# Designing a minibinder against a Bacteroidota RiboL-PSP-HEPN protein

The target is a RiboL-PSP-HEPN domain-containing protein from Bacteroidota.

Target sequence: MSDIIDRIYTNNSDLIKYLDDAKEPSYRIEAELNFKKGLLLSIASLFENKITILLTNFITKKTNSNDLVISFFNNKAIKRQYHTLFSWDSANANSFFGLFGNNFKNKMKERVRTEEKLDRAIKSFLELGNLRNQLVHKNFAEFSIDKTAKEIYDKFYEAKYFISELRSELENG

Starting binder: HHDDDEDDEDDDEDEEEDEMRRDMRKHLKEFLEEFLRIFEKLLRRLERSGGGSDDKEEQLIKIMQKFLDEFEAIENPID

Structure prediction before any mutation:
């Protein structure tokens, strides 16, 4: 089953092909400029949801489903905290890793140093979040994204690796 | 600070996060409205062109319906 971002991206490719076949270059440009913003917002929403679920599952497993601990943790550290978890303008996630203690932070710093794929994944994840923050804080009509839709989509796939590796680390910790 | 009298339980006023989520929804709505305007213009262009457009019109409507379905799913995720 394809990811919802994959379906959204494919549907836009169908629209672009339609506009190319119909020889509508002005509508093609307009549609692509608008689509990049929709794609970015969709990716950001998906990642927020995945990180939130990942953290909730982490605390549920580590506390053996203790409802009082889970509720307290969710209400004080997860709900409405997503955007504070990362330094979006940074090239690394060290402040996020530090939330789990110095040992975990140092482990992840070493992994990033030796694993190029993980380093790219974290950078792509942070870049996408930074772009979303710019879009949210600026006038939608005036915000310009220098990346193409394909570049945004490629960064989404790189960033998915970070989500996957983070899940694995918290489950095995 | 009358909203704080609820002791921050189910009625907790998380104004900063709520504002950010409203802004994201506003931008998604603006994105969808712009795509619908593009589709409307394309449909009008097909109508002016006349016959032989049934296949092209059906294709355009199908693409439009997929966009609406997929972006509704993003706003109401079923995980």
């Amino acid at each position: 089953m394809s990811d919802i971002i994959d379906r959204i991206y494919t549907n836009n490719s169908d629209l672009i092909k339609y506009l190319d076949d119909a020889k509508e270059p002005s509508y093609r440009i307009e549609a692509e400029l608008n689509f990049k913003k929709g794609l970015l917002l969709s990716i950001a929403s998906l990642f927020e949801n995945k990180i939130t679920i990942l953290l909730t599952n982490f605390i549920t497993k580590k506390t053996n489903s203790n409802d009082l601990v889970i509720s307290f943790f969710n209400n004080k550290a997860i709900k409405r905290q997503y955007h504070t978890l990362f330094s979006w303008d940074s090239a690394n996630a060290n402040s996020f890793f530090g939330l789990f203690g110095n040992n975990f932070k140092n482990k992840m710093k070493e992994r990033v140093r030796t694993e190029e794929k993980l380093d790219r994944a974290i950078k792509s994840f942070l870049e996408l979040g930074n772009l979303r923050n710019q879009l949210v804080h600026k006038n939608f009509a005036e915000f310009s994204i220098d990346k193409t839709a394909k570049e945004i989509y490629d960064k989404f796939y790189e960033a998915k690796y970070f989500i996957s590796e983070l899940r694995s680390e918290l489950e095995n910790g | 600070h009358h909203d704080d009298d609820e002791d921050d339980e189910d009625d907790d006023e998380d104004e900063e996060e709520d504002e950010m989520r409203r802004d994201m929804r506003k931008h998604l709505k603006e994105f969808l409205e712009e795509f619908l305007r593009i589709f409307e213009k394309l449909l009008r262009r097909l109508e002016r062109s006349g016959g032989g457009s049934d296949d092209k019109e059906e294709q355009l409507i199908k693409i439009m319906q997929k966009f609406l379905d997929e972006f509704e799913a993003i706003e109401n995720p079923i995980d």

All the structures and binding outcomes here come from computation, and none from measurement.

## 1. I38M

What happens when I38M puts a methionine into the binder's first helix? The edit is predicted to strengthen binding. Ile38 rests against the target's Glu30 and Ala31, and Met38 keeps both while also reaching Tyr27. A longer, unbranched side chain probably follows this helical surface more easily. I38M is carried forward.

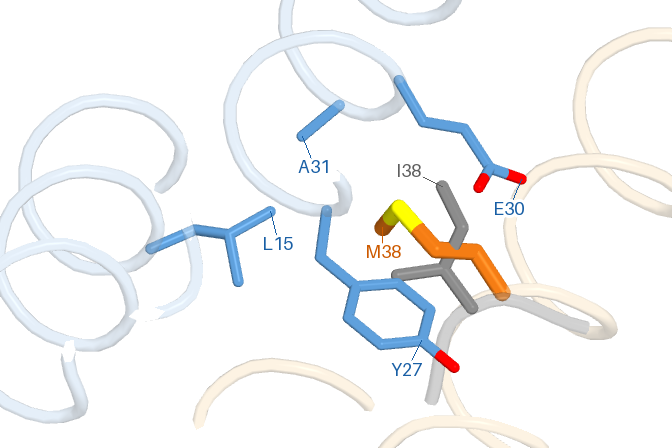
I38M beside target Leu15, Tyr27, Glu30 and Ala31, with the old side chain gray, the new one orange and target residues blue. In every panel, a dashed line is a polar contact in that particular model; only those that persist from model to model count as bonds in the text.

## 2. F35I and K66S

How does the binder fare with F35I in the first helix and K66S in the second? The mutant comes out far behind in the prediction. Binder Phe35 touches target Leu15 and Asn34, whereas isoleucine finds no lasting partner. Ser66 trades lysine's packing against target Asn11 for a backbone hydrogen bond to it. The missing ring plausibly leaves a gap, though either edit could contribute. Both are dropped.

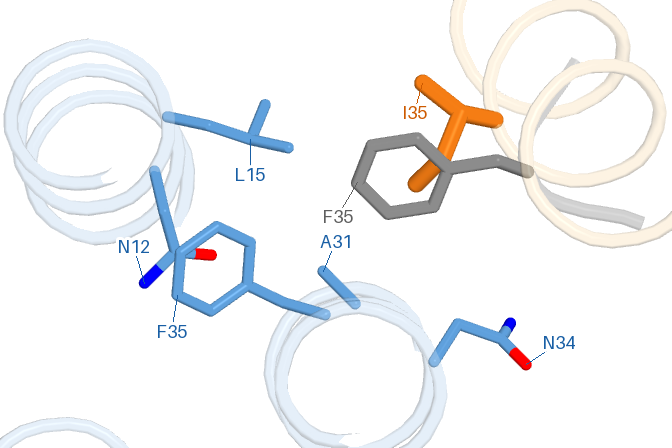
F35I among target Asn12, Leu15, Ala31, Asn34 and Phe35.

## 3. E15A

Does it matter if E15A removes a charge early in the first helix? Predicted binding stays about the same. Neither glutamate nor alanine holds a contact with the target here, so there is apparently little to lose or gain. The binder keeps Glu15.

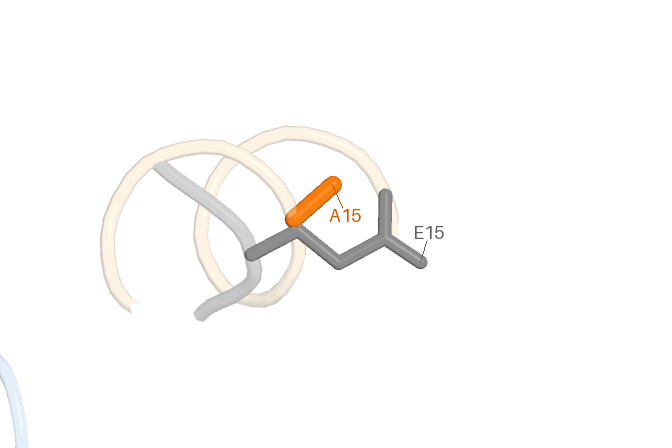
E15A, with no target residue near enough to be drawn.

## 4. D10G

What does D10G do in the loop before the first helix? It leaves expected affinity essentially unchanged. Glycine removes a charge and frees the backbone, but neither residue steadily engages the target. The edit is not kept.

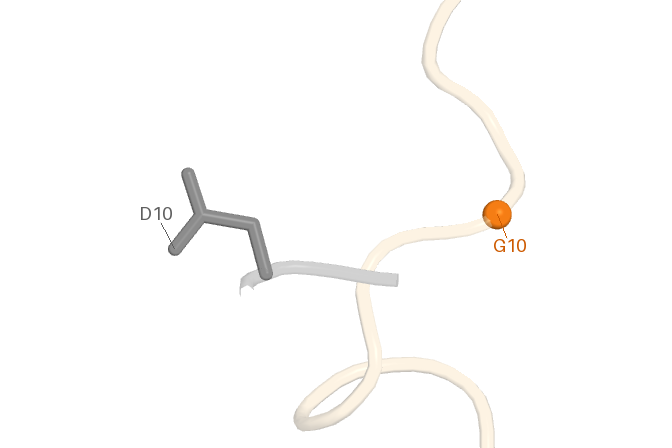
D10G, with the old binder laid onto the new pose and no target residue close enough to draw.

## 5. F71Y

What follows when F71Y adds a hydroxyl to a ring in the second helix? The result is a predicted loss. Phe71 lies against target Ile8 and Gly38, while tyrosine retains only Ile8. Glycine lets a ring approach the target backbone closely, and the hydroxyl may lack room or a polar partner there. Phe71 stays.

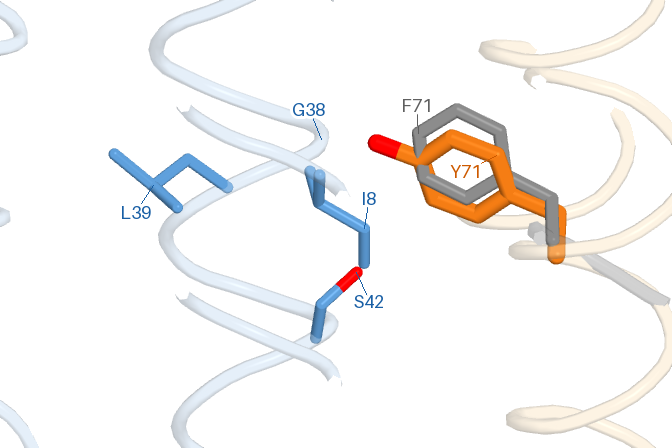
F71Y near target Ile8, Gly38, Leu39 and Ser42.

## 6. E13D

Does shortening an acid in the first helix, with E13D, change anything? The prediction puts this mutant level with the best design so far. Neither acid has a persistent target contact. A few contacts appear elsewhere, including binder Met20 with target His137, without evident benefit, and Glu13 remains.

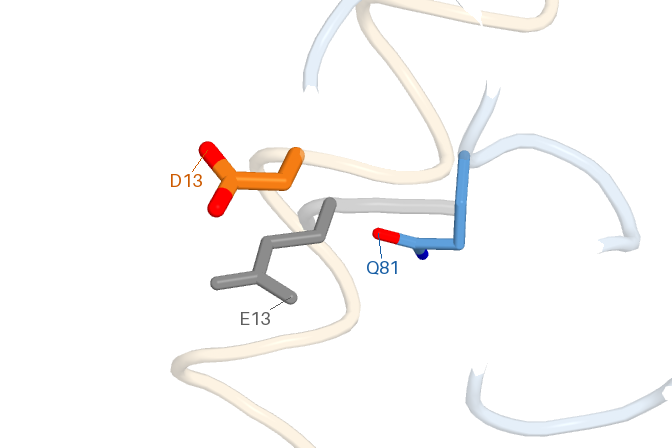
E13D near target Gln81.

## 7. A73E

What if A73E adds an acid to the second helix? This is expected to enhance affinity. Ala73 only grazes target Ile4. Glutamate settles against that residue and forms a salt bridge with target Arg7, suggesting that both its carbon stem and its charged tip are useful. A73E joins I38M.

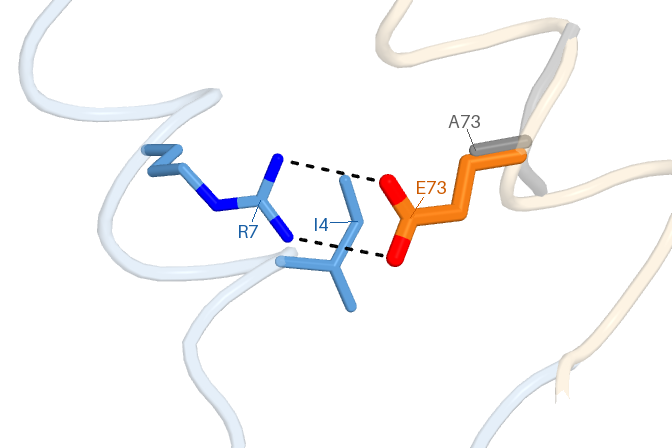
A73E beside target Ile4 and Arg7.

## 8. H27I and F35D

How do H27I and F35D, replacing two rings in the first helix, work out together? They are predicted to weaken binding. Ile27 keeps histidine's contact with target Leu41 but loses Val136. Asp35 hydrogen-bonds to target Asn34 but gives up the ring's packing against Leu15 and Asn34. A carboxylate seems a poor neighbor for leucine, although the pair does not separate the two effects. Neither edit is kept.

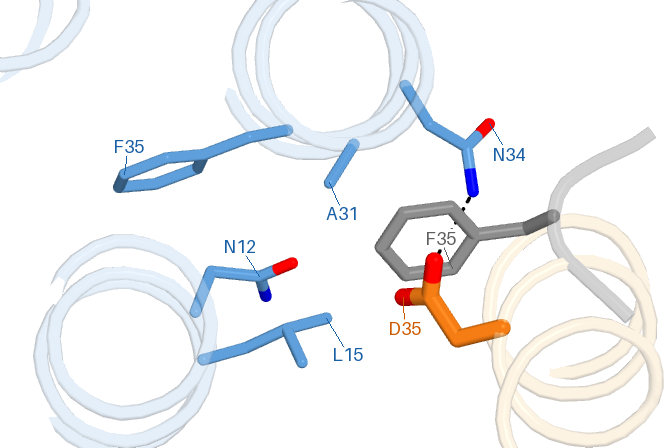
F35D among target Asn12, Leu15, Ala31, Asn34 and Phe35.

## 9. E17G and F31V

What comes of shrinking two first-helix residues with E17G and F31V? The mutant comes out ahead in the prediction. Glu17 leans on target Arg80, whereas glycine only brushes Arg80 and His83. Phe31 touches target Asn34 and Gly38; valine keeps Gly38, adds Lys37 and Phe140, and makes a backbone hydrogen bond to Asn34.

Binder Phe35 also gains target Ala31, so less bulk may let the helix seat better. Neither edit can be credited alone, and both are carried forward.

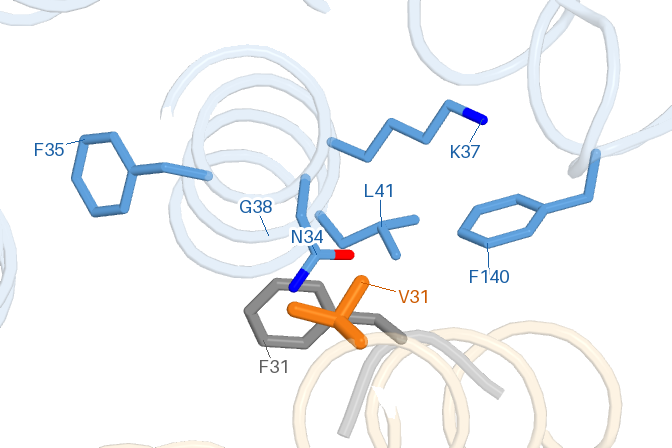
F31V among target Asn34, Phe35, Lys37, Gly38, Leu41 and Phe140.

## 10. E30I

What does E30I achieve by making a first-helix position hydrophobic? Predicted affinity hardly moves. The binder's Glu30 already touches target Phe140, and isoleucine does likewise, so glutamate's carbon stem may be sufficient. The edit is set aside.

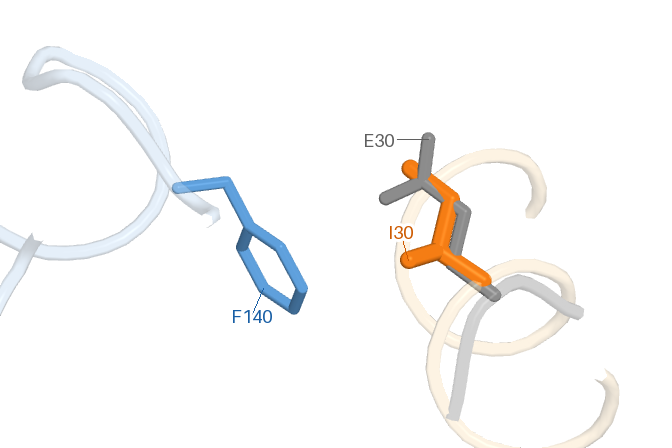
E30I beside target Phe140.

## 11. H27W and E30N

And if H27W enlarges a first-helix ring while E30N shortens its neighbor? The prediction is roughly a tie. Tryptophan keeps histidine's contacts with target Val136 and Phe140 and adds Leu41, while Asn30 nearly loses hold of Phe140. These effects might cancel, or both might be small. Neither edit is adopted.

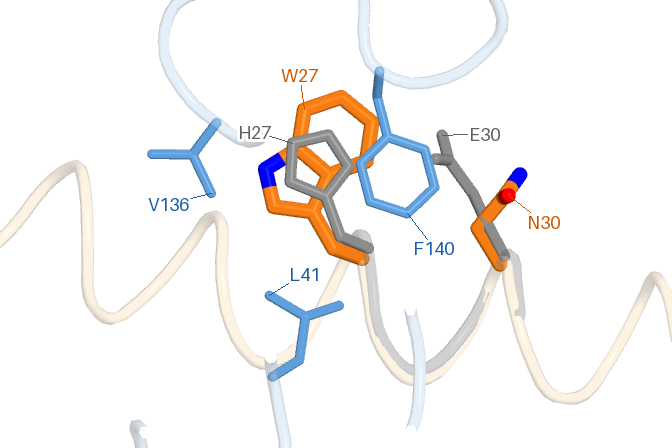
H27W and E30N near target Leu41, Val136 and Phe140.

## 12. H27I

How does H27I behave on its own? Modelled binding is about unchanged. Isoleucine retains target Val136 and Phe140 and adds Leu41 and Leu135, while binder Val31 loses Phe140. This points toward F35D as the trouble in mutant 8, although the surrounding design has since changed. His27 stays.

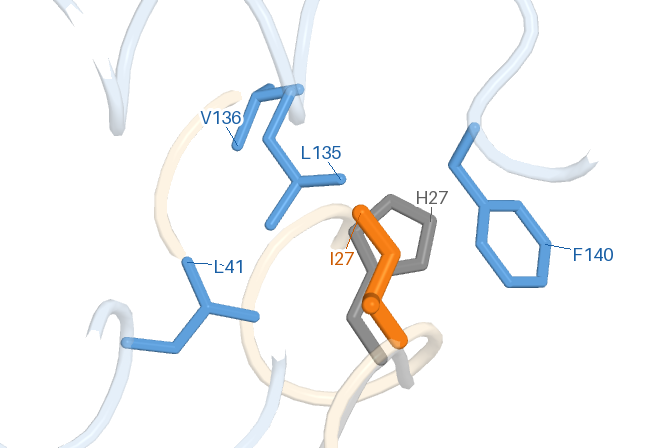
H27I among target Leu41, Leu135, Val136 and Phe140.

## 13. E70M

What happens when E70M swaps a second-helix acid for methionine? The edit is expected to reduce affinity. Methionine keeps glutamate's contacts with target Ile4, Arg7 and Ile8 and even adds Asn11, so the contacts do not explain the result. Losing a negative charge near Arg7 is one possibility. Glu70 is retained.

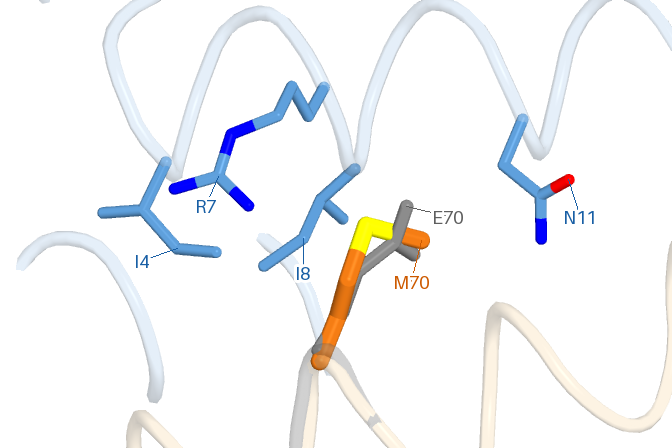
E70M beside target Ile4, Arg7, Ile8 and Asn11.

## 14. H27F and E73W

How does a new aromatic residue in each helix, through H27F and E73W, play out? The pair is predicted to diminish binding. Phe27 touches target Val136 and Phe140 just as histidine does. Trp73 keeps target Ile4 and reaches Leu46, but forfeits the salt bridge to Arg7. Since position 27 tolerates other residues, the lost bridge is the likelier cause, though it is not isolated here. Both edits are discarded.

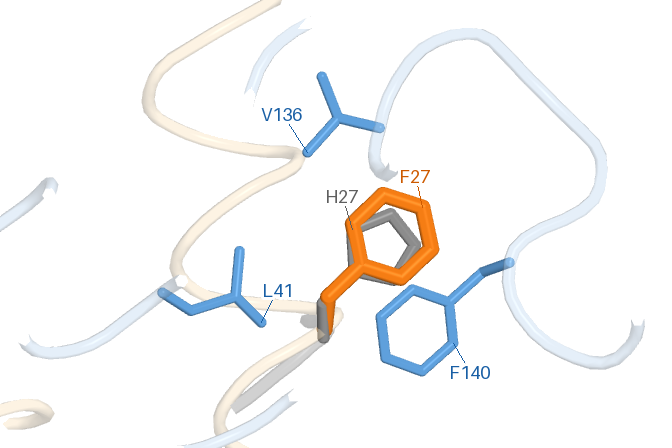
H27F near target Leu41, Val136 and Phe140.

## 15. P77L

What about P77L, at the end of the second helix? It brings a predicted gain. Proline scarcely reaches target Asn49, while leucine nestles against both Leu46 and Asn49. The added hydrophobic contact probably helps, and replacing proline may also steady the helix. Far away, binder Glu13 picks up target His83 and Thr84. P77L enters the best design so far.

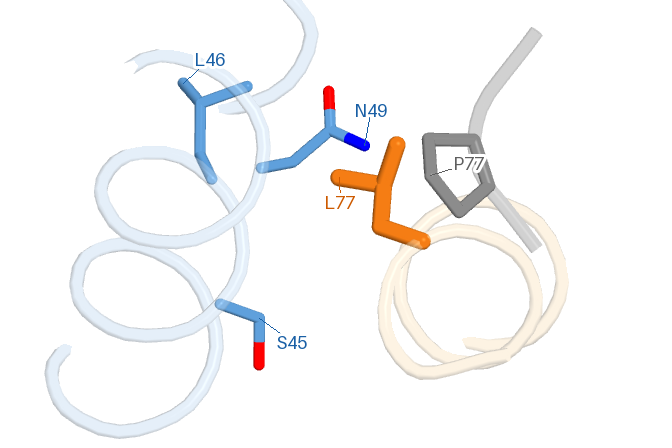
P77L beside target Ser45, Leu46 and Asn49, with the old binder laid onto the new pose.

## 16. D18E

Does lengthening a first-helix acid with D18E make a difference? Expected affinity holds about steady. Asp18 forms a salt bridge with target Arg80; glutamate still touches that arginine but loses the bridge. This particular pairing therefore seems to contribute little. The binder keeps Asp18.

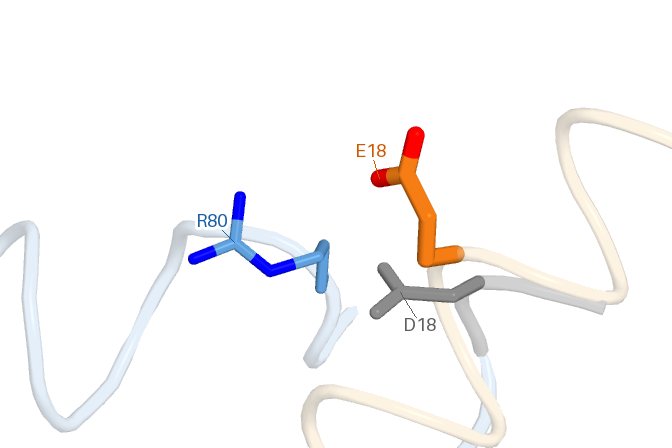
D18E beside target Arg80.

## 17. K56L

What results when K56L replaces a second-helix lysine with leucine? There is no appreciable predicted change. Both residues lie against target Tyr18, and lysine's hydrocarbon stem presumably serves that ring as well as leucine does. The edit is not taken up.

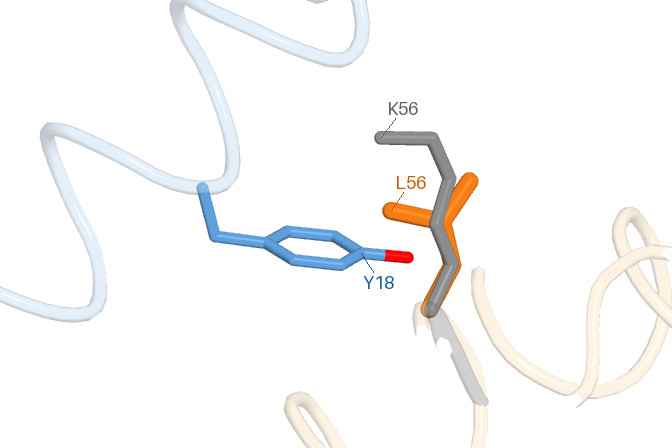
K56L beside target Tyr18.

## What this target wants from a binder

The best design overall is mutant 15, which carries E17G, F31V, I38M, A73E and P77L. It comes out far ahead of the starting binder in the prediction, with a confidently modelled interface.

Final sequence: HHDDDEDDEDDDEDEEGDEMRRDMRKHLKEVLEEFLRMFEKLLRRLERSGGGSDDKEEQLIKIMQKFLDEFEEIENLID

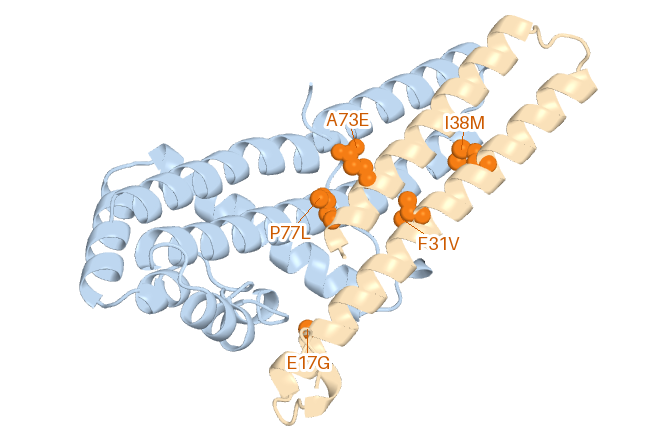
The whole final complex, with the target pale blue, the binder pale orange and side chains that differ from the start as orange spheres.

The predictions favor two helices with a largely hydrophobic binding face. Binder Phe35 sits among target Leu15, Ala31, Asn34 and Phe35, and binder Phe71 meets target Ile8 and Gly38. A flexible methionine at binder position 38 suits target Tyr27, Glu30 and Ala31, while leucine at 77 extends the interface to target Leu46 and Asn49. Valine at 31, facing target Gly38, is favored together with glycine at 17. Near target Arg7, the preference is for glutamates at binder positions 70 and 73.

The predictions argue against adding a hydroxyl at binder position 71 or making 70 hydrophobic. On the less direct evidence of paired edits, they also discourage losing the ring at 35 or the acid at 73. Extra hydrophobicity at 27, 30 or 56 offers no clear predicted benefit, nor do the edits tried at 10, 13, 15 and 18.